The starting design is a 122-residue nanobody that lays its CDR3 loop across a DUF1819 family protein from Carnobacteriaceae, touching helices and the loops beside them. All structures here are computed, and every effect on binding is a model's estimate rather than a measurement.

Target: MKKNEYSADLVNKGFWFTEFKKTIELYQAGKTSKEIRKMQEEENVYLAPSPDTGKRMVSTLRKRVECLPPEIVDQFLSFDISTQKMINLLTIMKNNMLFFEFMYEVYREERMLGKKELSDSSLRIFFKNKAQQSEKVASFTDATIKRLLSAYKTFLRESGLLEGSTDHYAANTLDVQLENSIKRSDWEPYYKAIMGVA

Starting nanobody: QVQLVESGGGLVQAGGSLRLSCAASGLTFSTYSVGWFRQAPGKEREFVAAITWGGNTIYADSVKGRFTISRDNSKNTQYLQMNSLKPEDTAVYYCAASTYTAPGLWETLGYWGQGTQVTVSS

Folding the sequences together gives this model.
Amino acid sequence: MKKNEYSADLVNKGFWFTEFKKTIELYQAGKTSKEIRKMQEEENVYLAPSPDTGKRMVSTLRKRVECLPPEIVDQFLSFDISTQKMINLLTIMKNNMLFFEFMYEVYREERMLGKKELSDSSLRIFFKNKAQQSEKVASFTDATIKRLLSAYKTFLRESGLLEGSTDHYAANTLDVQLENSIKRSDWEPYYKAIMGVA
Amino acid sequence: QVQLVESGGGLVQAGGSLRLSCAASGLTFSTYSVGWFRQAPGKEREFVAAITWGGNTIYADSVKGRFTISRDNSKNTQYLQMNSLKPEDTAVYYCAASTYTAPGLWETLGYWGQGTQVTVSS
């Protein structure tokens, strides 16, 4: 039996949409993960600002793409940009349980209730409640929590779930083919999270 | 148990031709993308060619126009026809199959054969 582990690792991981799309393009061309790592080390293919960030990009983007079902990866480049960004968000939730639970328990619930914007208090209450359930989250410093709040808002803005650079909830419509791929699968909880449904 | 078994490797003169085969058991090729990778001594494994379950073909730039991938689903077998062979084509050639069409994902999300040696002498 494996225990669930929350982490604060999203403080060091960007949305990285351009790089996520590039990774899929490289896989489609037949480049392996080992080749992509070498391309990053030798050519800085992701244009990372430091070698440490480049290493994190390589490992993070591999996990994001590898968690997707084949029909989503196979169709990725034919989707419009907004759908591609939503797929990236789905992979972030799949690879980060704490962020997924924020999306499912806070974002989804607030959208069902018709709230118009995400408040800082909603985020802070979420982390306080998780700290009572998890020693790992209880160990997060105030600085870490602040960085997580910023990261979560950035992911919502970059995926189009918040308007522009604001905290206002945006209208969300999902591509029909993506919806069909995730609604009747083990991705259903992530679908419910982004769509704000029960 | 999935098994992929390559055959048809060997020694050939530069400019010559060779045909590799890969027979599968434990999976039905018609629902899989199938293909070939190769690894020369001291180098990383690299993509050669693939044919998706939908019939689209993908070739590495280094082999375009010289190699042709095909499959016979009734025999659960795929083939790599290699023409105009060069010494730099010398490698162990691996058969692979995956439900993903993107060959770069097959390293961790695919099935692999044991490999067959191809040696091209000048």

Residues are numbered sequentially along each chain, without an antibody numbering scheme, and all mutations are in the binder. Its Y100 rests against target P69, P70 and V73 and hydrogen-bonds to the backbone of target L68. Beside it, T99 touches target P70, and T101 hydrogen-bonds to target D74. The loop then crosses target Y27, Q28 and G30 with A102 and P103, while G104 makes a backbone-to-backbone hydrogen bond with target Y27. Further along, L105 lies against target Y27 and V65, E107 forms a salt bridge with target K34, and T108 and L109 meet target E66. Framework residue F47 touches target G30.

Each trial modifies the incumbent, the best design so far, and is judged against it.

The first trial introduces G to A at position 104 and T to Y at position 108, which is predicted to lower binding sharply. The variant cannot be placed reliably on the target. Glycine allows a close backbone approach to target Y27 that even a methyl group might obstruct, and tyrosine may be too long to replace threonine's hydrogen bond to target E66. Either could be responsible.

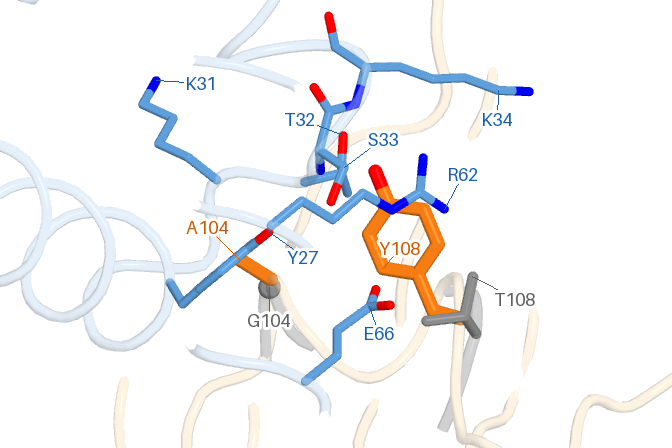
G to A at 104 and T to Y at 108, laid onto the earlier pose near target Y27, K34 and E66, with old side chains gray, new ones orange and target residues blue. Throughout, dashed lines are the polar contacts of just the one model drawn; a bond that most other predictions lack is treated as absent in the text.

With P to L at position 103 and G to A at position 104 in place, modelled binding falls steeply. Again no dependable pose emerges. Proline fixes the loop's shape against target Q28 and G30, so replacing it together with the adjacent glycine plausibly disturbs the turn.

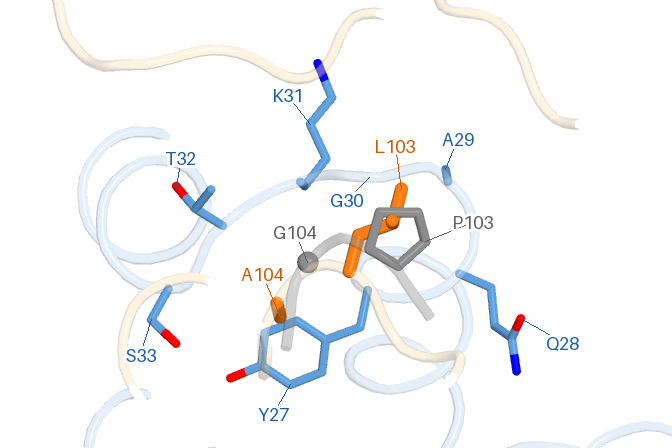
P to L at 103 and G to A at 104, laid onto the earlier pose beside target Y27, Q28 and G30.

Predicted affinity for the variant with Y to R at position 100 and G to R at position 104 goes far down. Its position on the target is uncertain. Arginine seems a poor substitute for an aromatic ring on the nonpolar patch of target P69, P70 and V73, and at 104 it adds bulk where the backbones meet.

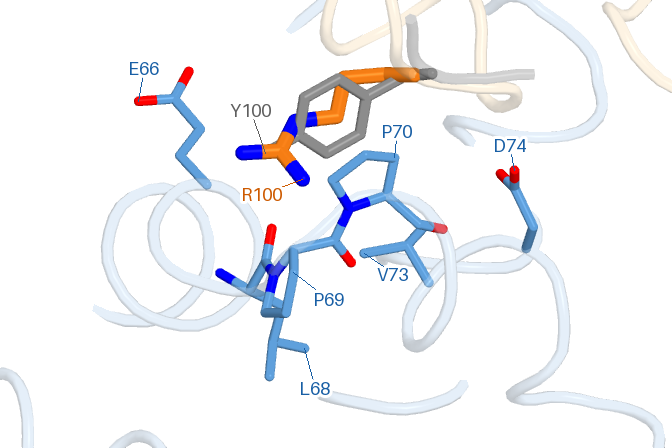
Y to R at 100, laid onto the earlier pose near target L68, P69, P70 and V73.

The variant with Y to L at position 32 and W to R at position 53, set against the incumbent, is predicted to be a stronger binder. In CDR2, W53 only grazes target D74, whereas R53 forms a salt bridge with it. Position 32, in CDR1, makes no lasting contact in either form. The new charge pair is the likelier cause, though the mutations are not tested apart. Both are carried forward, and in this new incumbent the binder's E107 rests against target T32.

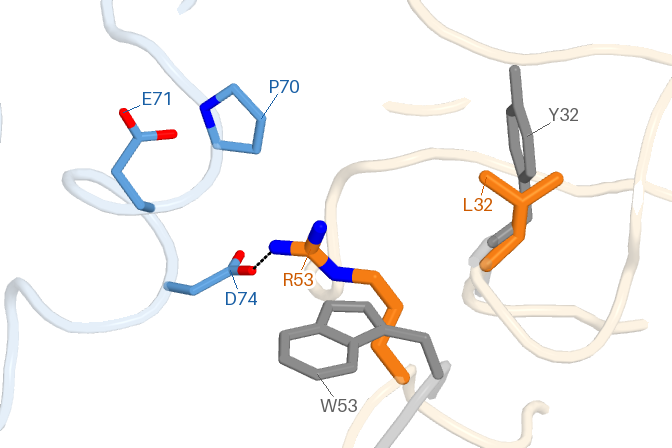
W to R at 53 and Y to L at 32, with target P70, E71 and D74.

Introducing Y to I at position 100 and E to Q at position 107 is expected to lower binding greatly. I100 still touches target P70 but gives up P69, V73 and the hydrogen bond to L68, while Q107 keeps the contact with target T32. The binder's T99 and T108 also lose their contacts. This suggests that hydrophobicity at 100 is not enough without tyrosine's reach and hydroxyl.

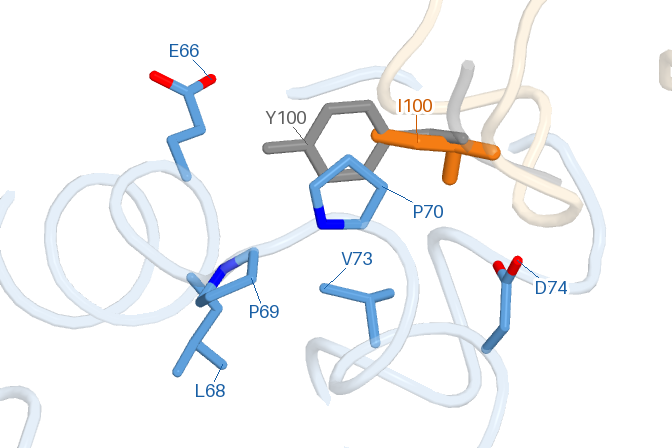
Y to I at 100, with target L68, P69, P70 and V73.

With A to Q at position 102 and L to M at position 105 in place, computed binding stays about level. Both keep their old partners and reach target V73. Q102 adds a hydrogen bond to target D74, M105 touches target E66, and the binder's E107 gains a hydrogen bond to the backbone of target S33. However, T101 loses its backbone hydrogen bond to target D74, which may offset these additions. The incumbent stays.

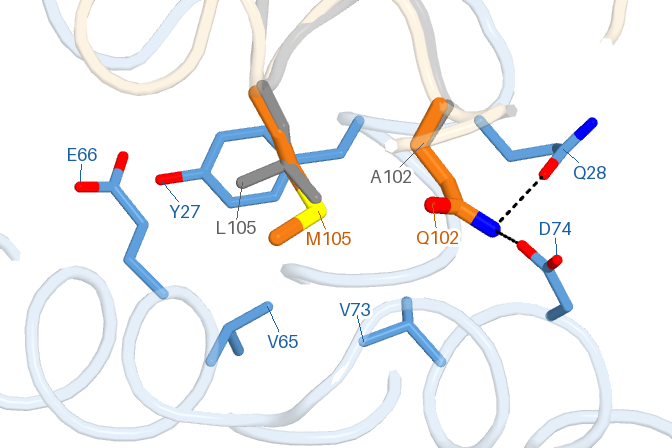
A to Q at 102 and L to M at 105, with target Y27, Q28, V73 and D74.

Predicted affinity for the variant with R to E at position 53 and L to D at position 105 drops heavily. No trustworthy complex is found. Glutamate would face target D74 with a like charge, and aspartate would put a carboxylate against nonpolar target V65 and the ring of Y27, close to acidic E66. Both are plausible penalties.

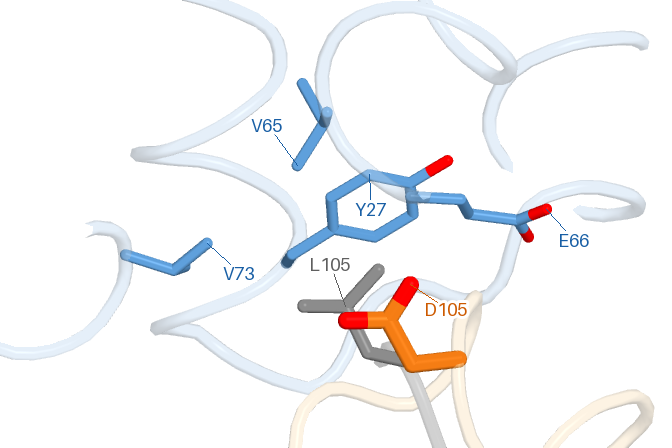
L to D at 105, laid onto the earlier pose among target Y27, V65, E66 and V73.

The variant with E to Y at position 107 alone is modelled as a much weaker binder than the incumbent. Tyrosine leaves target T32 and only brushes target K34. The ring appears to find no surface to settle on, and the negative charge near that lysine is gone, but these small contact changes do not fully explain so large a fall.

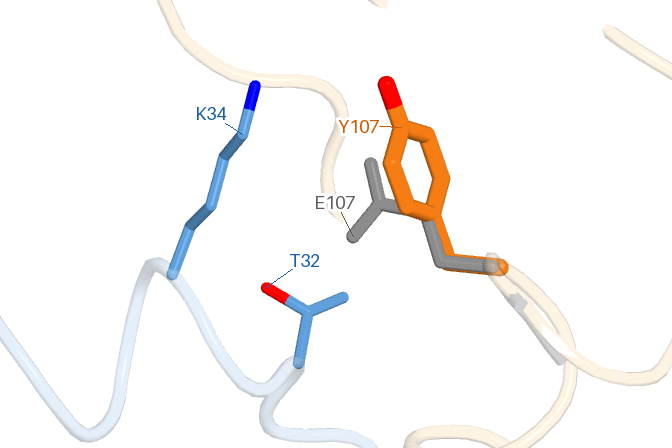
E to Y at 107, with target T32 and K34.

Introducing Y to K at position 100 and T to H at position 101 is predicted to weaken binding severely. The model offers no settled arrangement. Lysine lacks the flat face that tyrosine presents to the target's prolines, and histidine may crowd the backbone's approach to target D74.

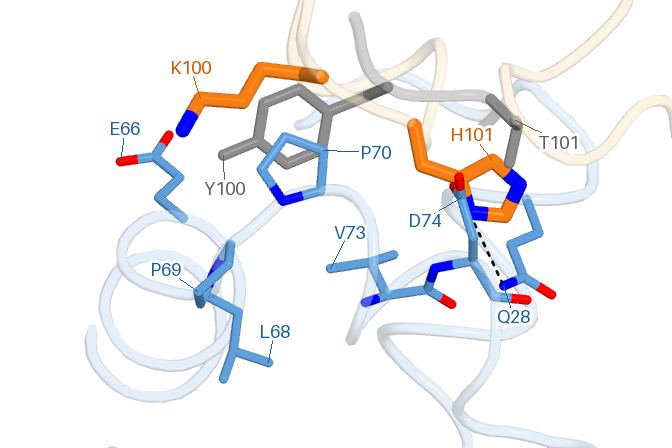
Y to K at 100 and T to H at 101, with target P69, P70, V73 and D74.

With only P to R at position 103 in place, predicted binding falls a long way. Arginine retains target G30 but loses target Q28. Elsewhere, the binder's F47 parts from target G30 and its Y100 from target P69. These more distant losses suggest that the compact, rigid proline helps seat the whole nanobody.

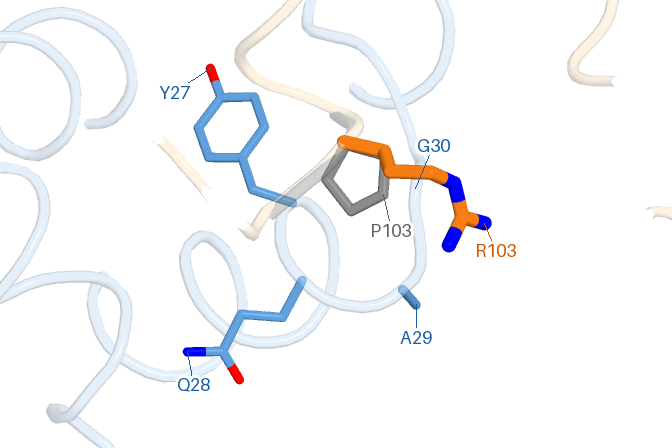
P to R at 103, with target Y27, Q28, A29 and G30.

Computed affinity for the variant with L to Y at position 105 and E to T at position 107 goes down. Y105 keeps target Y27 and V65, reaches E66 and V73, and hydrogen-bonds to the V65 backbone. T107 still touches target T32, but the binder's T108 loses its hydrogen bond to target E66. The larger ring may win its contacts at a neighbor's expense, although the mutation at 107 could also matter.

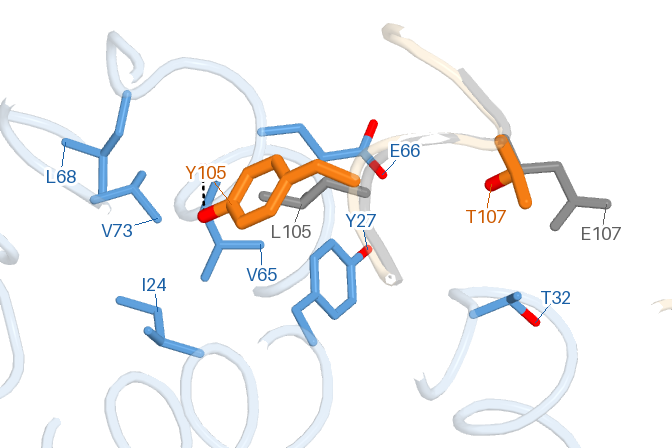
L to Y at 105 and E to T at 107, with target Y27, T32, V65 and E66.

The variant with L to F at position 105 and L to I at position 109 is expected to bind far more weakly than the incumbent. F105 also spreads to target E66 and V73, while I109 loses leucine's hold on E66. The binder's T99 leaves target P70, Y100 leaves target V73, and T101 loses its backbone bond to target D74. Extra bulk at 105 or altered branching at 109 may displace the loop.

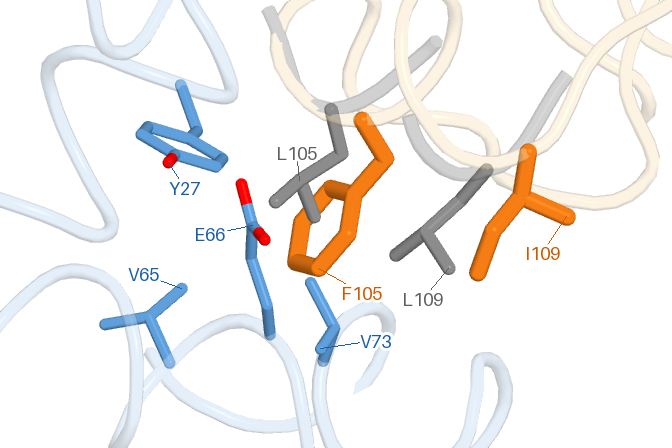
L to F at 105 and L to I at 109, with target Y27, V65, E66 and V73.

Introducing A to R at position 102 and P to S at position 103 cuts predicted binding drastically. The binding mode becomes unclear, so the contacts with target Y27, Q28 and G30 cannot be followed. The earlier glutamine shows that 102 has some room, but arginine may exceed it, and serine lacks proline's constraint on the backbone.

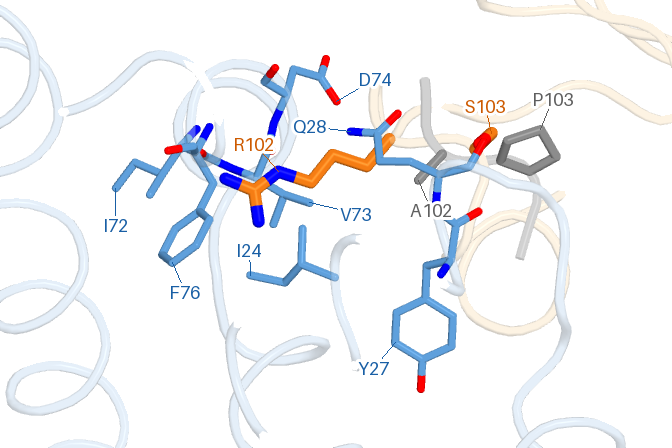
A to R at 102 and P to S at 103, laid onto the earlier pose near target Y27, Q28 and D74.

With R to M at position 53 and P to L at position 103 in place, modelled binding declines sharply. This variant also lacks a credible placement. Methionine cannot form the salt bridge to target D74, and the proline against target Q28 and G30 is again removed, so the cost cannot be assigned to either alone.

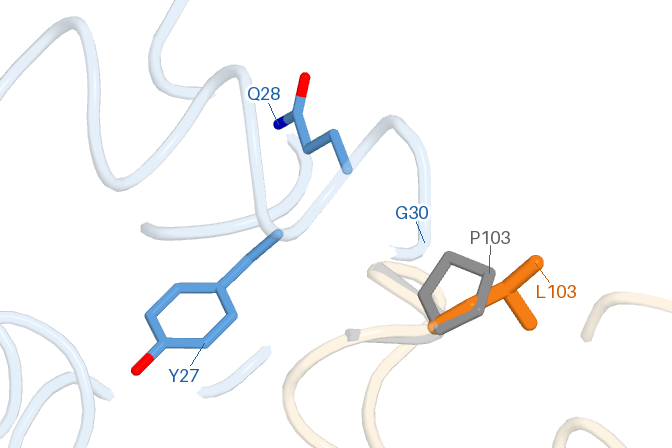
P to L at 103, with target Y27, Q28 and G30.

Predicted affinity for the variant with T to N at position 101 goes up. Asparagine stays against target D74 and preserves the backbone hydrogen bond, although threonine's side-chain hydrogen bond disappears. The contacts do not explain the gain. Asparagine might better suit the loop's backbone shape while remaining small and polar. N101 joins the incumbent, in which the binder's E107 now lies against target K34.

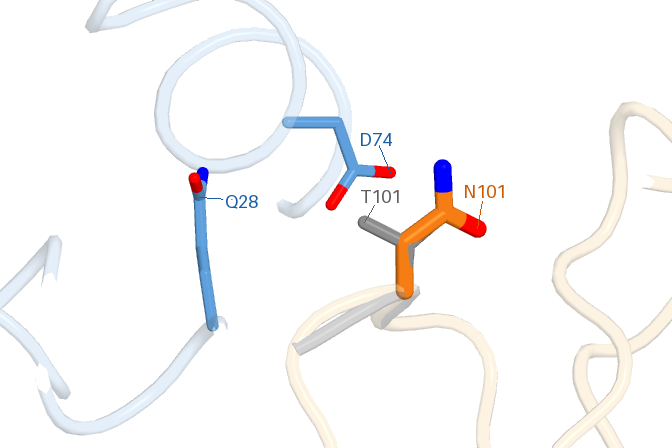
T to N at 101, with target Q28 and D74.

The variant with Y to F at position 100 and N to M at position 101 is computed to be a far weaker binder than the incumbent. F100 covers the same target P69, P70 and V73, but without a hydroxyl it makes no hydrogen bond to target L68. M101 keeps asparagine's contacts with target D74. The missing bond is the visible difference, though a nonpolar chain beside a carboxylate may also cost something.

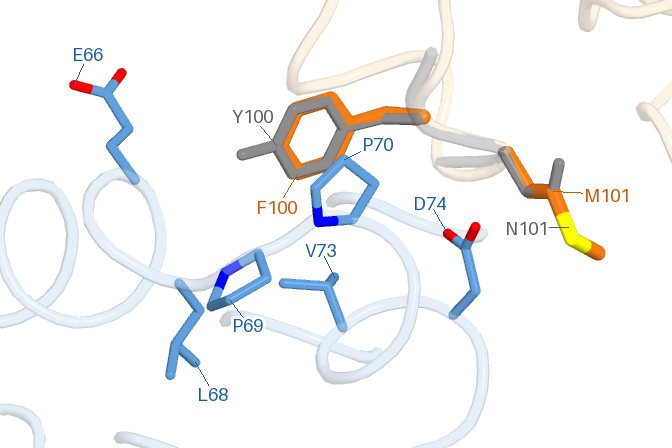
Y to F at 100 and N to M at 101, with target L68, P70, V73 and D74.

Introducing T to D at position 99 and E to P at position 107 is predicted to raise binding. D99 touches target P70 as threonine does. P107 rests on target T32 instead of K34, and the binder's framework E44 gains a salt bridge with that lysine. Proline may stiffen the loop while leaving the lysine to a new partner, but its share cannot be separated from the aspartate's. Both mutations are carried forward.

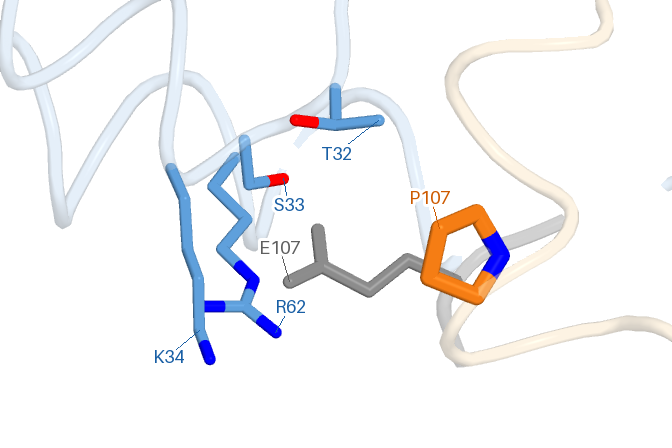
E to P at 107, with target T32, S33, K34 and R62.

With Y to F at position 100 and P to L at position 103 in place, expected binding falls markedly. No well-defined complex results. The pair removes both the hydroxyl that reaches target L68 and the rigid ring against target Q28 and G30, and the large loss matches earlier trials at either position.

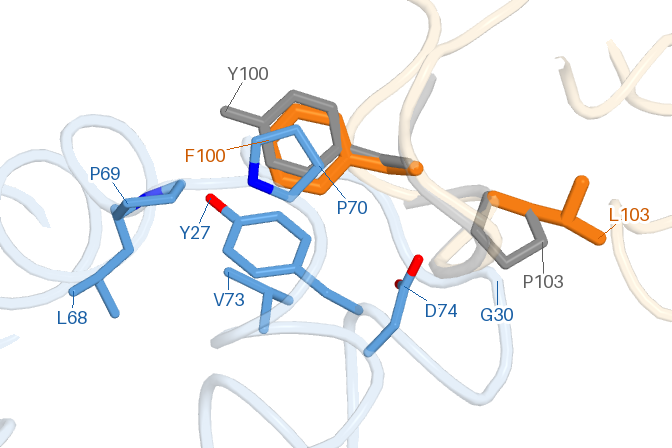
Y to F at 100 and P to L at 103, with target Y27, G30, L68 and P70.

The best design overall carries L32, R53, D99, N101 and P107. It is predicted to bind far better than the start, and its interface is modelled with confidence.

Final nanobody: QVQLVESGGGLVQAGGSLRLSCAASGLTFSTLSVGWFRQAPGKEREFVAAITRGGNTIYADSVKGRFTISRDNSKNTQYLQMNSLKPEDTAVYYCAASDYNAPGLWPTLGYWGQGTQVTVSS

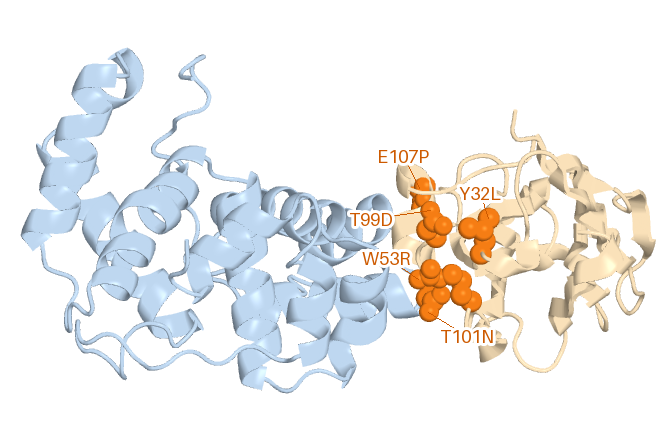
The final complex, with the target pale blue, the binder pale orange and side chains that differ from the start as orange spheres.

For this target, the predictions favor a CDR3 that keeps its shape. Position 100 wants tyrosine, with its ring on target P69, P70 and V73 and its hydroxyl at the L68 backbone. Position 103 wants proline, and glycine at 104 is best retained for the backbone bond to target Y27, although neither 100 nor 104 is ever mutated alone. Alanine suffices at 102, and leucine at 105 suits target Y27 and V65, with methionine apparently tolerated. T108 and L109 maintain the contact with target E66.

Around this core, the predictions favor arginine at 53 and a small polar residue at 101, preferably asparagine, both facing target D74. They also favor proline at 107 together with aspartate at 99, with the binder's E44 pairing with target K34. The binder's E46 remains near the like charge of target E35, and no trial tests relieving it. The changes to avoid are replacing P103, putting tyrosine at 107 and, on the evidence of paired mutations, placing acids at 53 and 105, long basic chains within 100 to 104, or aromatic rings at 105, where added contacts come with losses elsewhere along the loop.